User: The target is the HTH cro/C1-type domain-containing protein from Enterocloster bolteae.

Target sequence: MHIEIDLERLLKEKHKSKNFVCEECGLQRTQFNNYCKNKVSRVDLTILAKMCACLDCTPNDILKIVKETAKDE

Starting antibody Fv, numbered sequentially along each chain: VH: EVQLVESGGGLVQPGGSLRLSCAASGFTFSIRWMHWVRQAPGKGLEWLGEILSSSGEADYADSVKGRFTISADTSKNTAYLQMNSLRAEDTAVYYCARLSSGHDGTAFGYWGQGTLVTVSS VL: DIQMTQSPSSLSASVGDRVTITCRASQDNGSPLAWYQQKPGKAPKLLIYSNSNLESGVPSRFSGSGSGTDFTLTISSLQPEDFATYYCQQEGDDTDTFGQGTKVEIK

Co-folded model of the target and the binder:
């Protein structure tokens, strides 16, 4: 079980651009892309709050629990 | 009201350099992406790059990466396009543009009038 | 990155005609699509944002539709002032891309 950031789907559903979120959140485009591609292991709570505000969503819309398929371990 | 005014265009020889300016007013410059777009005579629009002055991050189209540099001076509300190693195919009208505000900010709602750069012997 | 292909490259039409221009993206990245009108010697003018939303001050004869990779601009009844070149545009990961343009000429 792990957590994934589901921003790209949310952008599509809300019809928002990456530049829009970067402008509203004060993020570098590279930093935001790292969140979108799940290249991070930590999330700044201030950034999370800003993303929720500009996307009109909750943390649960952004952070998704993903269960591993089958009990492979 | 949002205004964008390009300047600095002119005639330059191949291999030369030129710096374009985009003077901006009517909005908070530091928190908005500023974009450069060019149009060769009789051709379509070509996106060149962008900058967000609050972060200093700039992105470039592959066609100009390494030759062009985008910068900004927040105290002057001005973005710059430094063009080096100019070629004949860089001949174009150069626009600066900004995303629309007041809706999702998804498209270029604000454009300057353009400045012509001619690269010719 | 995304390549945008418009069809047709040019067309001839009469006043009152219904005109349809298409734009195809090389992949679906979920980005909103915009349409622009440009007349000779002028900067582009935004017509449609977020696939189908009409920019303020744009006549209602213009409409946008589509999602994913296939998008359409429609002019329901062409007017003399609509003879221009039209461009689509989408934001990619690190870049923006315009279609090559569609020139609408008077027949």
């Amino acid at each position: 079980m792990h957590i994934e950031i589901d921003l790209e789907r949310l952008l599509k559903e809300k019809h928002k651009s990456k530049n829009f979120v970067c402008e509203e959140c004060g993020l570098q485009r590279t930093q935001f892309n790292n969140y979108c591609k799940n290249k991070v292991s930590r999330v700044d709570l201030t950034i999370l709050a800003k993303m929720c505000a500009c996307l009109d969503c909750t943390p649960n819309d952004i952070l998704k629990i993903v269960k591993e398929t089958a009990k492979d371990e | 009201e949002v205004q964008l005014v390009e300047s600095g265009g002119g005639l330059v020889q191949p291999g030369g350099s030129l710096r374009l300016s985009c003077a901006a007013s009517g909005f908070t410059f530091s928190i908005r992406w500023m974009h450069w777009v060019r149009q060769a005579p009789g051709k379509g629009l070509e996106w060149l790059g962008e900058i967000l002055s609050s972060s200093g991050e700039a992105d470039y189209a592959d066609s100009v990466k390494g030759r062009f540099t985008i910068s900004a001076d927040t105290s002057k509300n001005t973005a710059y396009l430094q063009m080096n190693s100019l070629r004949a195919e860089d001949t174009a009208v150069y626009y600066c543009a900004r995303l629309s505000s007041g809706h999702d900010g998804t498209a270029f709602g604000y454009w300057g009038q353009g400045t012509l750069v001619t690269v010719s012997s | 990155d995304i390549q945008m292909t418009q069809s047709p490259s040019s067309l001839s039409a009469s006043v009152g005609d219904r005109v349809t221009i298409t734009c195809r993206a090389s992949q679906d990245n979920g980005s909103p699509l915009a349409w622009y009108q440009q007349k000779p010697g002028k900067a582009p003018k935004l017509l449609i944002y977020s696939n189908s939303n009409l920019e303020s001050g744009v006549p209602s004869r213009f409409s946008g539709s589509g999602s994913g990779t296939d998008f359409t601009l429609t002019i329901s009844s062409l007017q003399p002032e609509d003879f221009a070149t039209y461009y689509c545009q989408q934001e990619g990961d690190d870049t923006d891309t315009f279609g090559q343009g569609t020139k609408v000429e008077i027949k």

All structures and outcomes here are computed, not measured, and real binding may differ.

Rank heavy D59→N plus heavy D104→G against the parent sequence, which has no reliable pose to show their contacts.

Reply: They look equivalent in the predictions. Removing these negative charges leaves the pose unresolved, and the parent stays.

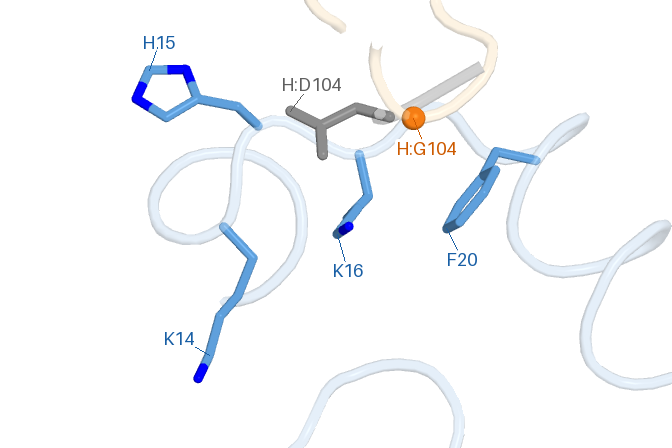
Heavy D104→G near target K14, H15, K16 and F20, with the old side chain gray, the new orange and the target blue. The close-ups each come from a single predicted structure, whose polar contacts are dashed; a bond that most other predictions lack is treated as absent in the text.

User: Give me a call on light E91→A, in CDR-L3, whose contacts are also unknown: keep, cut or indifferent?

Reply: Cut; predicted binding worsens. The carboxylate may matter, but no dependable pose shows why.

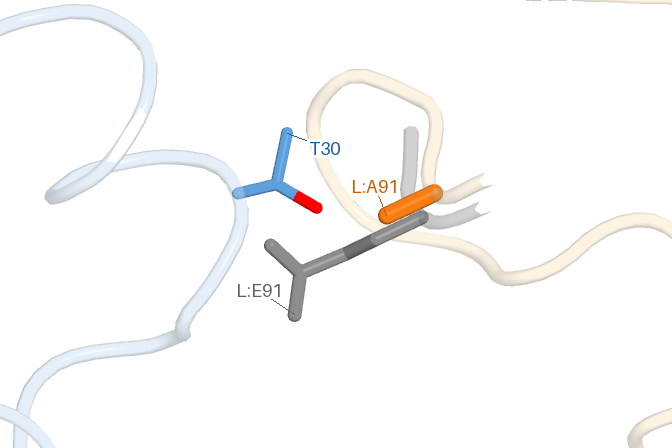
Light E91→A near target T30, with the old binder laid onto the new pose.

User: Claim: heavy R32→T plus heavy D104→Q, neither with known contacts, beats the parent. Agree?

Reply: Disagree; it is predicted to bind worse. Both positions lose a charge, but the uncertain pose offers no explanation.

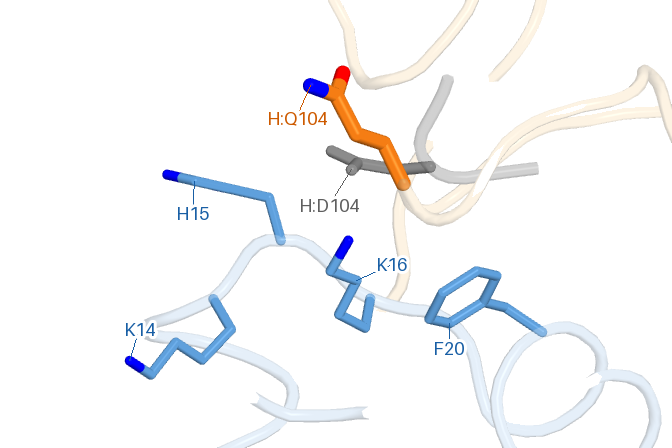
Heavy D104→Q near target K14, H15, K16 and F20.

User: What does heavy L99→T, at another unplaced residue in CDR-H3, do to the complex?

Reply: It strengthens it in the model and becomes the parent. A pose emerges in which threonine hydrogen-bonds to target E23. Its hydroxyl may help anchor this particular design.

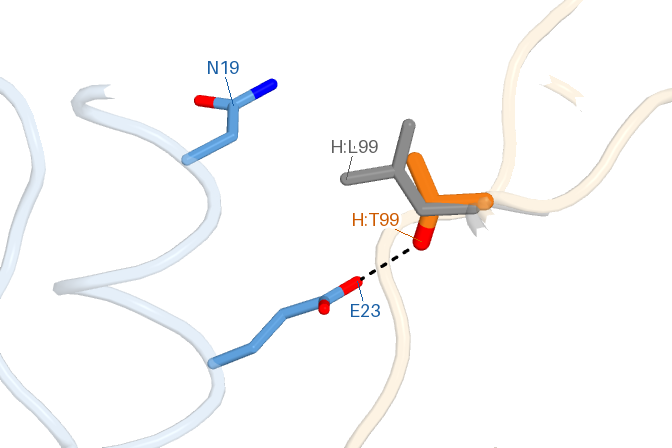
Heavy L99→T with target N19 and E23.

User: Heavy R32 packs against target E23 and forms salt bridges with E23 and E24. What affinity change is expected for R32→H?

Reply: A large decrease, with no reliable pose. Histidine is shorter and mostly neutral, so it probably cannot pair with these acids.

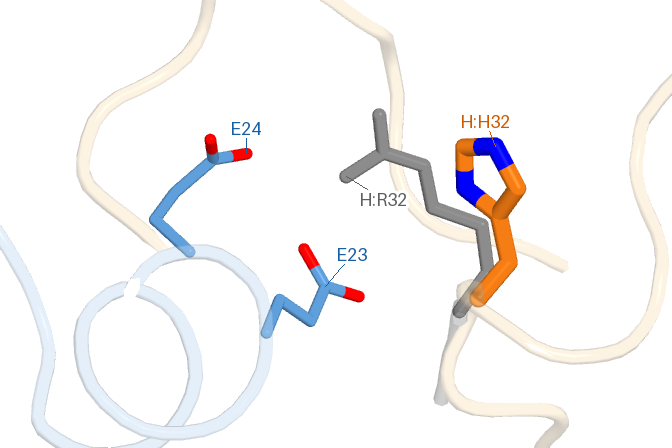
Heavy R32→H laid onto the parent's pose, with target E23 and E24.

User: Heavy I31 grazes target E23, while heavy E57 lies against Q28 and R29, hydrogen-bonding to R29's backbone. Should I31→K plus E57→N go into affinity maturation?

Reply: No; the pair is predicted to undermine binding, and the pose becomes uncertain. Shorter asparagine might miss R29, but the lysine could also be responsible.

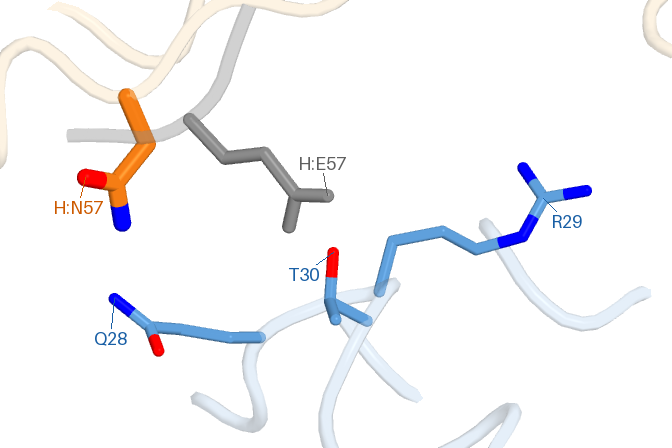
Heavy E57→N laid onto the parent's pose, with target Q28, R29 and T30.

User: Heavy S55 rests on target Q28. Light E91 contacts S17, K18, N19 and R29, with hydrogen bonds to the K18 and N19 backbone and a salt bridge to R29. Rank S55→Q plus E91→D against the parent.

Reply: The variant is predicted to be stronger and becomes the parent. Heavy Q55 adds hydrogen bonds with target Q28, and heavy D59 gains a salt bridge to R29, while light D91 only brushes S17. Glutamine's reach may help, though neither mutation is isolated.

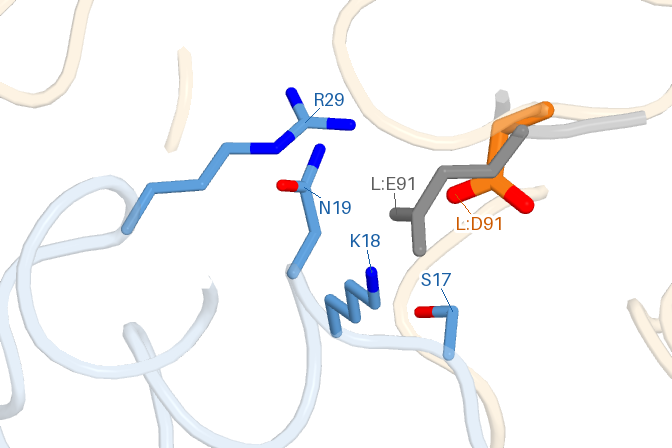
Light E91→D with target S17, K18, N19 and R29.

User: Heavy W33 packs against target N19, C22, E23 and R29, hydrogen-bonding with N19 and E23. Light G30 skims K12. Keep or cut W33→G plus G30→E?

Reply: Cut; predicted binding worsens sharply and no clear pose remains. Removing the ring plausibly hollows out the interface, though the glutamate may contribute.

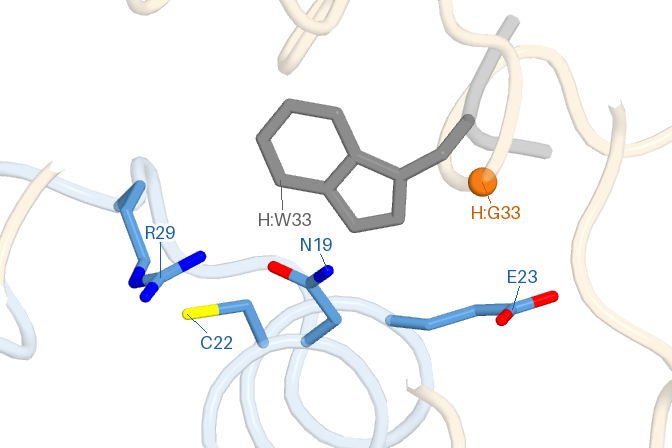
Heavy W33→G with target N19, C22, E23 and R29.

User: Light P32 sits against target K16 and S17. Claim: light P32→Y with heavy W33→L, replacing that same ring, binds better. Agree?

Reply: Disagree; the model has it binding worse. Light Y32 contacts target H15 and K16, hydrogen-bonding to H15's backbone. Heavy L33 keeps N19 and E23 but loses C22, R29 and the hydrogen bond to N19. Leucine may cover too little surface, but the two effects are entangled.

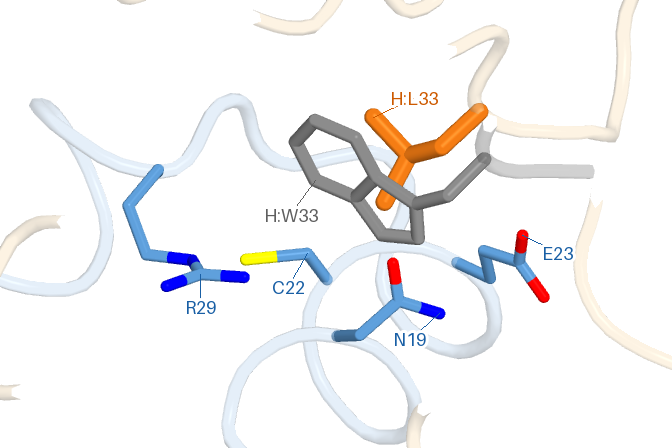
Heavy W33→L with target N19, C22, E23 and R29.

User: Heavy H103 hydrogen-bonds through its backbone to target K16. What does H103→W do?

Reply: It greatly weakens the predicted complex, leaving no trustworthy pose. A backbone bond needs no particular side chain, so the bulk may instead disturb CDR-H3's fit.

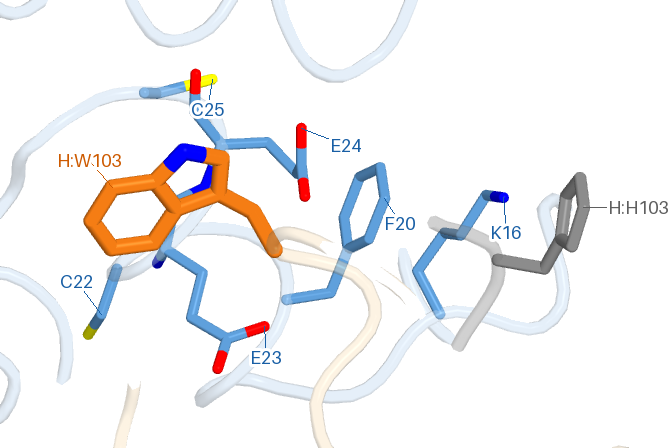
Heavy H103→W laid onto the parent's pose, with target K16, F20 and C22 through C25.

User: Heavy E50 hydrogen-bonds to target N19 and pairs with R29; light D28 pairs with K12. What is expected from E50→L plus D28→E?

Reply: A large drop in predicted affinity, and an unresolved pose. Leucine can make neither of E50's polar bonds, making it the likelier culprit, although the longer light E28 may also fit poorly.

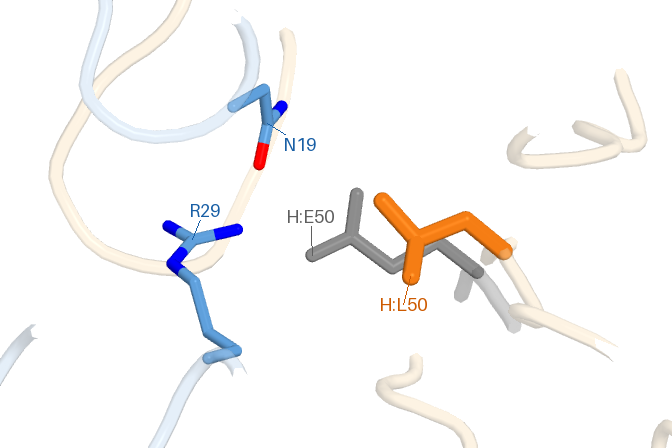
Heavy E50→L with target N19 and R29.

User: Heavy G105 lightly touches target S17, N19, F20 and E23. Should G105→Y go forward?

Reply: No; it is predicted to undermine binding badly, and the pose is no longer clear. There is probably no room for a ring so close to the target helix.

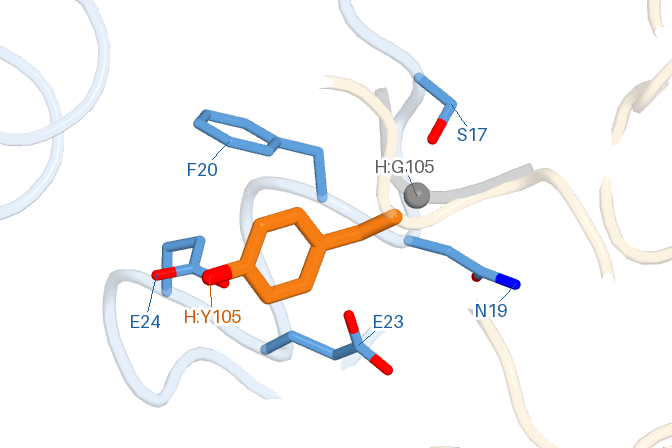
Heavy G105→Y laid onto the parent's pose, with target S17, N19, F20, E23 and E24.

User: Heavy W33 still spans target N19, C22, E23 and R29, and heavy D104's backbone hydrogen-bonds with S17. Rank W33→Y plus D104→W against the parent.

Reply: The parent is predicted to bind far more strongly, and the variant has no settled pose. Tryptophan may crowd CDR-H3, but this pair cannot tell us how tyrosine fares alone.

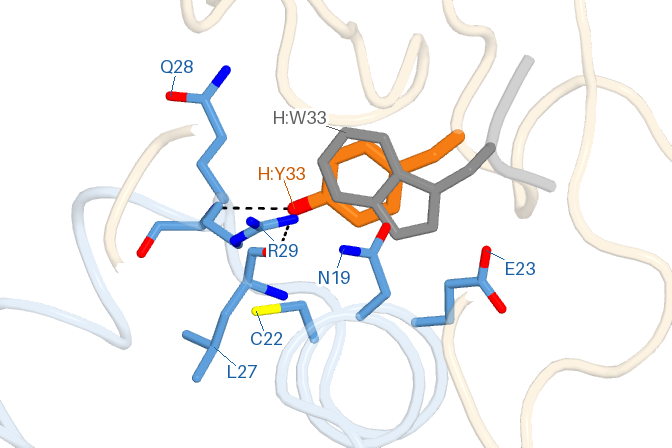
Heavy W33→Y with target N19, C22, E23, L27, Q28 and R29.

User: Heavy T99 hydrogen-bonds to target E23, which W33 also contacts. Keep or cut heavy W33→Y plus T99→L?

Reply: Keep; predicted binding improves, making this the parent. Y33 packs against target C22 and E23 and hydrogen-bonds to the L27 and R29 backbone, while the restored L99 lies against N19 and E23. The best residue at 99 may depend on the ring at 33. The previous design's loss now points to D104→W or to pairing Y33 with T99.

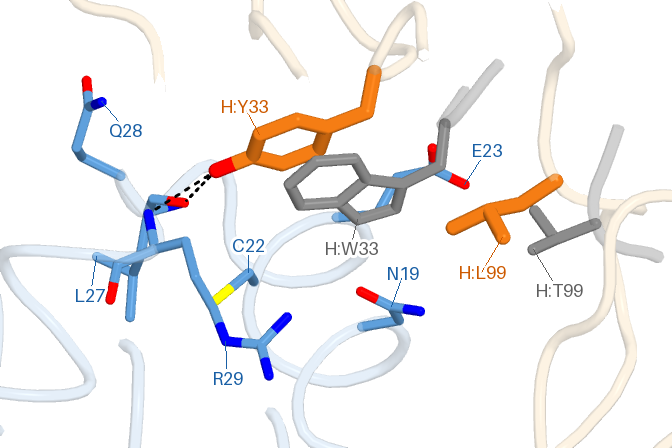
Heavy W33→Y and T99→L with target N19, C22, E23, L27, Q28 and R29.

User: Light D96 hydrogen-bonds to target N19. Claim: D96→E is a better binder. Agree?

Reply: Agree, it is predicted to bind better and becomes the parent. Glutamate keeps the N19 bond and adds a salt bridge to target R29, probably thanks to its extra methylene. Heavy E50 also pairs with R29, although Y33 loses its bond there.

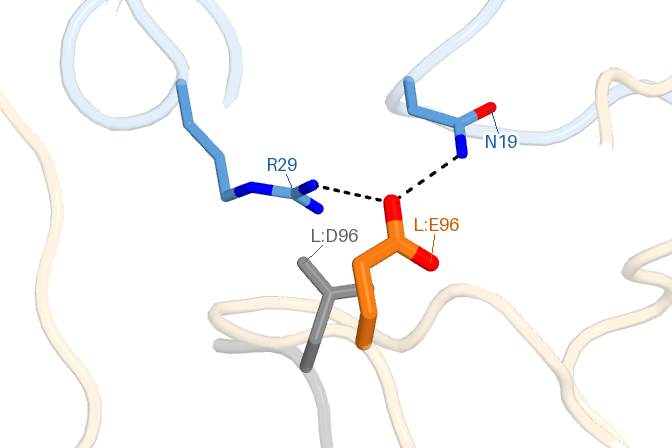
Light D96→E with target N19 and R29.

User: Light G30 grazes target K12, H15 and K16. In this parent, light D91 packs against S17 and N19, hydrogen-bonds to the K18 and N19 backbone and pairs with R29. What do G30→S and D91→Y do?

Reply: They weaken the modelled complex greatly. S30 rests against target K12, but Y91 only skims N19. Losing the carboxylate's network is the likely cause, consistent with the earlier E91→A, though serine's share is unknown.

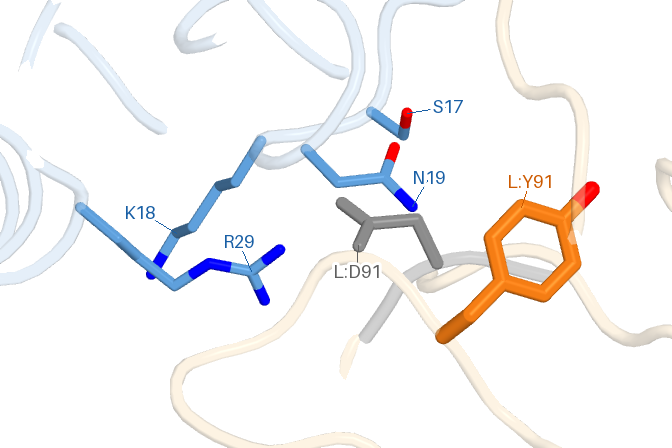
Light D91→Y with target S17, K18, N19 and R29.

User: Heavy Y33 packs against target C22 and E23 and hydrogen-bonds with E23 and L27. Light D94 hydrogen-bonds to target N33. What is expected from Y33→F plus D94→T?

Reply: A decrease in predicted affinity. F33 packs against target C22, E23 and Q28 without those hydrogen bonds, and T94 merely brushes R29 and N33. Lost polar bonds at either site could explain it, so the parent stays.

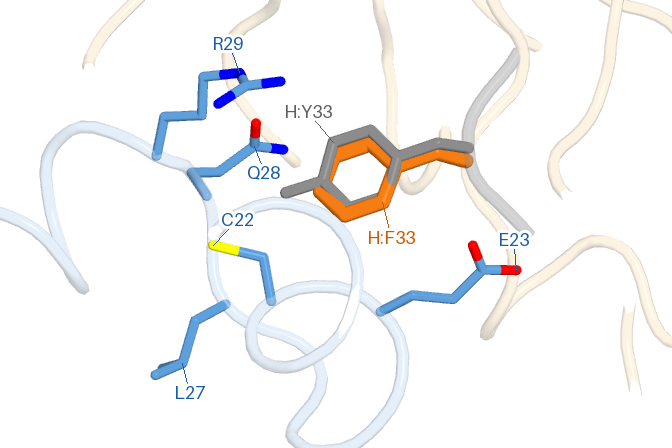
Heavy Y33→F with target C22, E23, L27, Q28 and R29.

User: Which design is best overall, and what does this target want?

Reply: The best carries heavy W33→Y and S55→Q with light E91→D and D96→E. It is predicted to bind far better than the start, with moderate confidence in the interface.

Final sequence: VH: EVQLVESGGGLVQPGGSLRLSCAASGFTFSIRYMHWVRQAPGKGLEWLGEILSSQGEADYADSVKGRFTISADTSKNTAYLQMNSLRAEDTAVYYCARLSSGHDGTAFGYWGQGTLVTVSS VL: DIQMTQSPSSLSASVGDRVTITCRASQDNGSPLAWYQQKPGKAPKLLIYSNSNLESGVPSRFSGSGSGTDFTLTISSLQPEDFATYYCQQDGDDTETFGQGTKVEIK

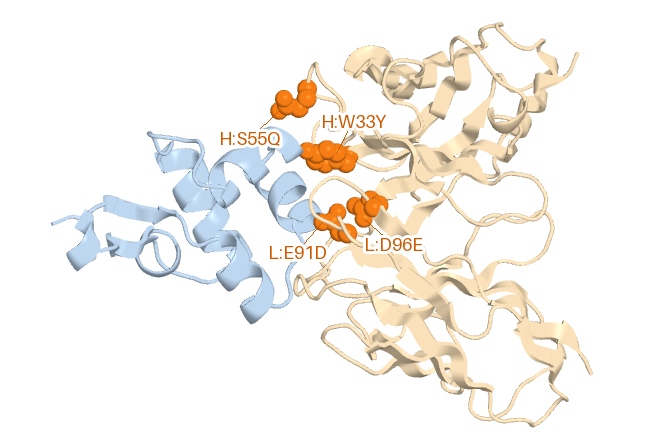
The final complex, with the target pale blue, the binder pale orange and side chains that differ from the start as orange spheres.

The predictions favor acids around target R29, supplied by heavy E50 and light D91 and E96, with both light residues also hydrogen-bonding to N19. Light D28 and D93 pair with target K12 and K18, and light D94 bonds to N33. Target E23 suits a long positive side chain at heavy 32.

At heavy 33, they favor an aromatic ring that can hydrogen-bond, packed against target C22 and E23, ideally tyrosine with leucine at heavy 99. Heavy L52 and Q55 add packing and a polar bond at the target's G26 loop.

They disfavor bulky rings at heavy 103 and 105, and loss of charge at heavy 32 or light 91. Judging from paired mutations only, also avoid tryptophan at heavy 104, a hydrophobic residue at heavy 50, and side chains without a polar ring at heavy 33.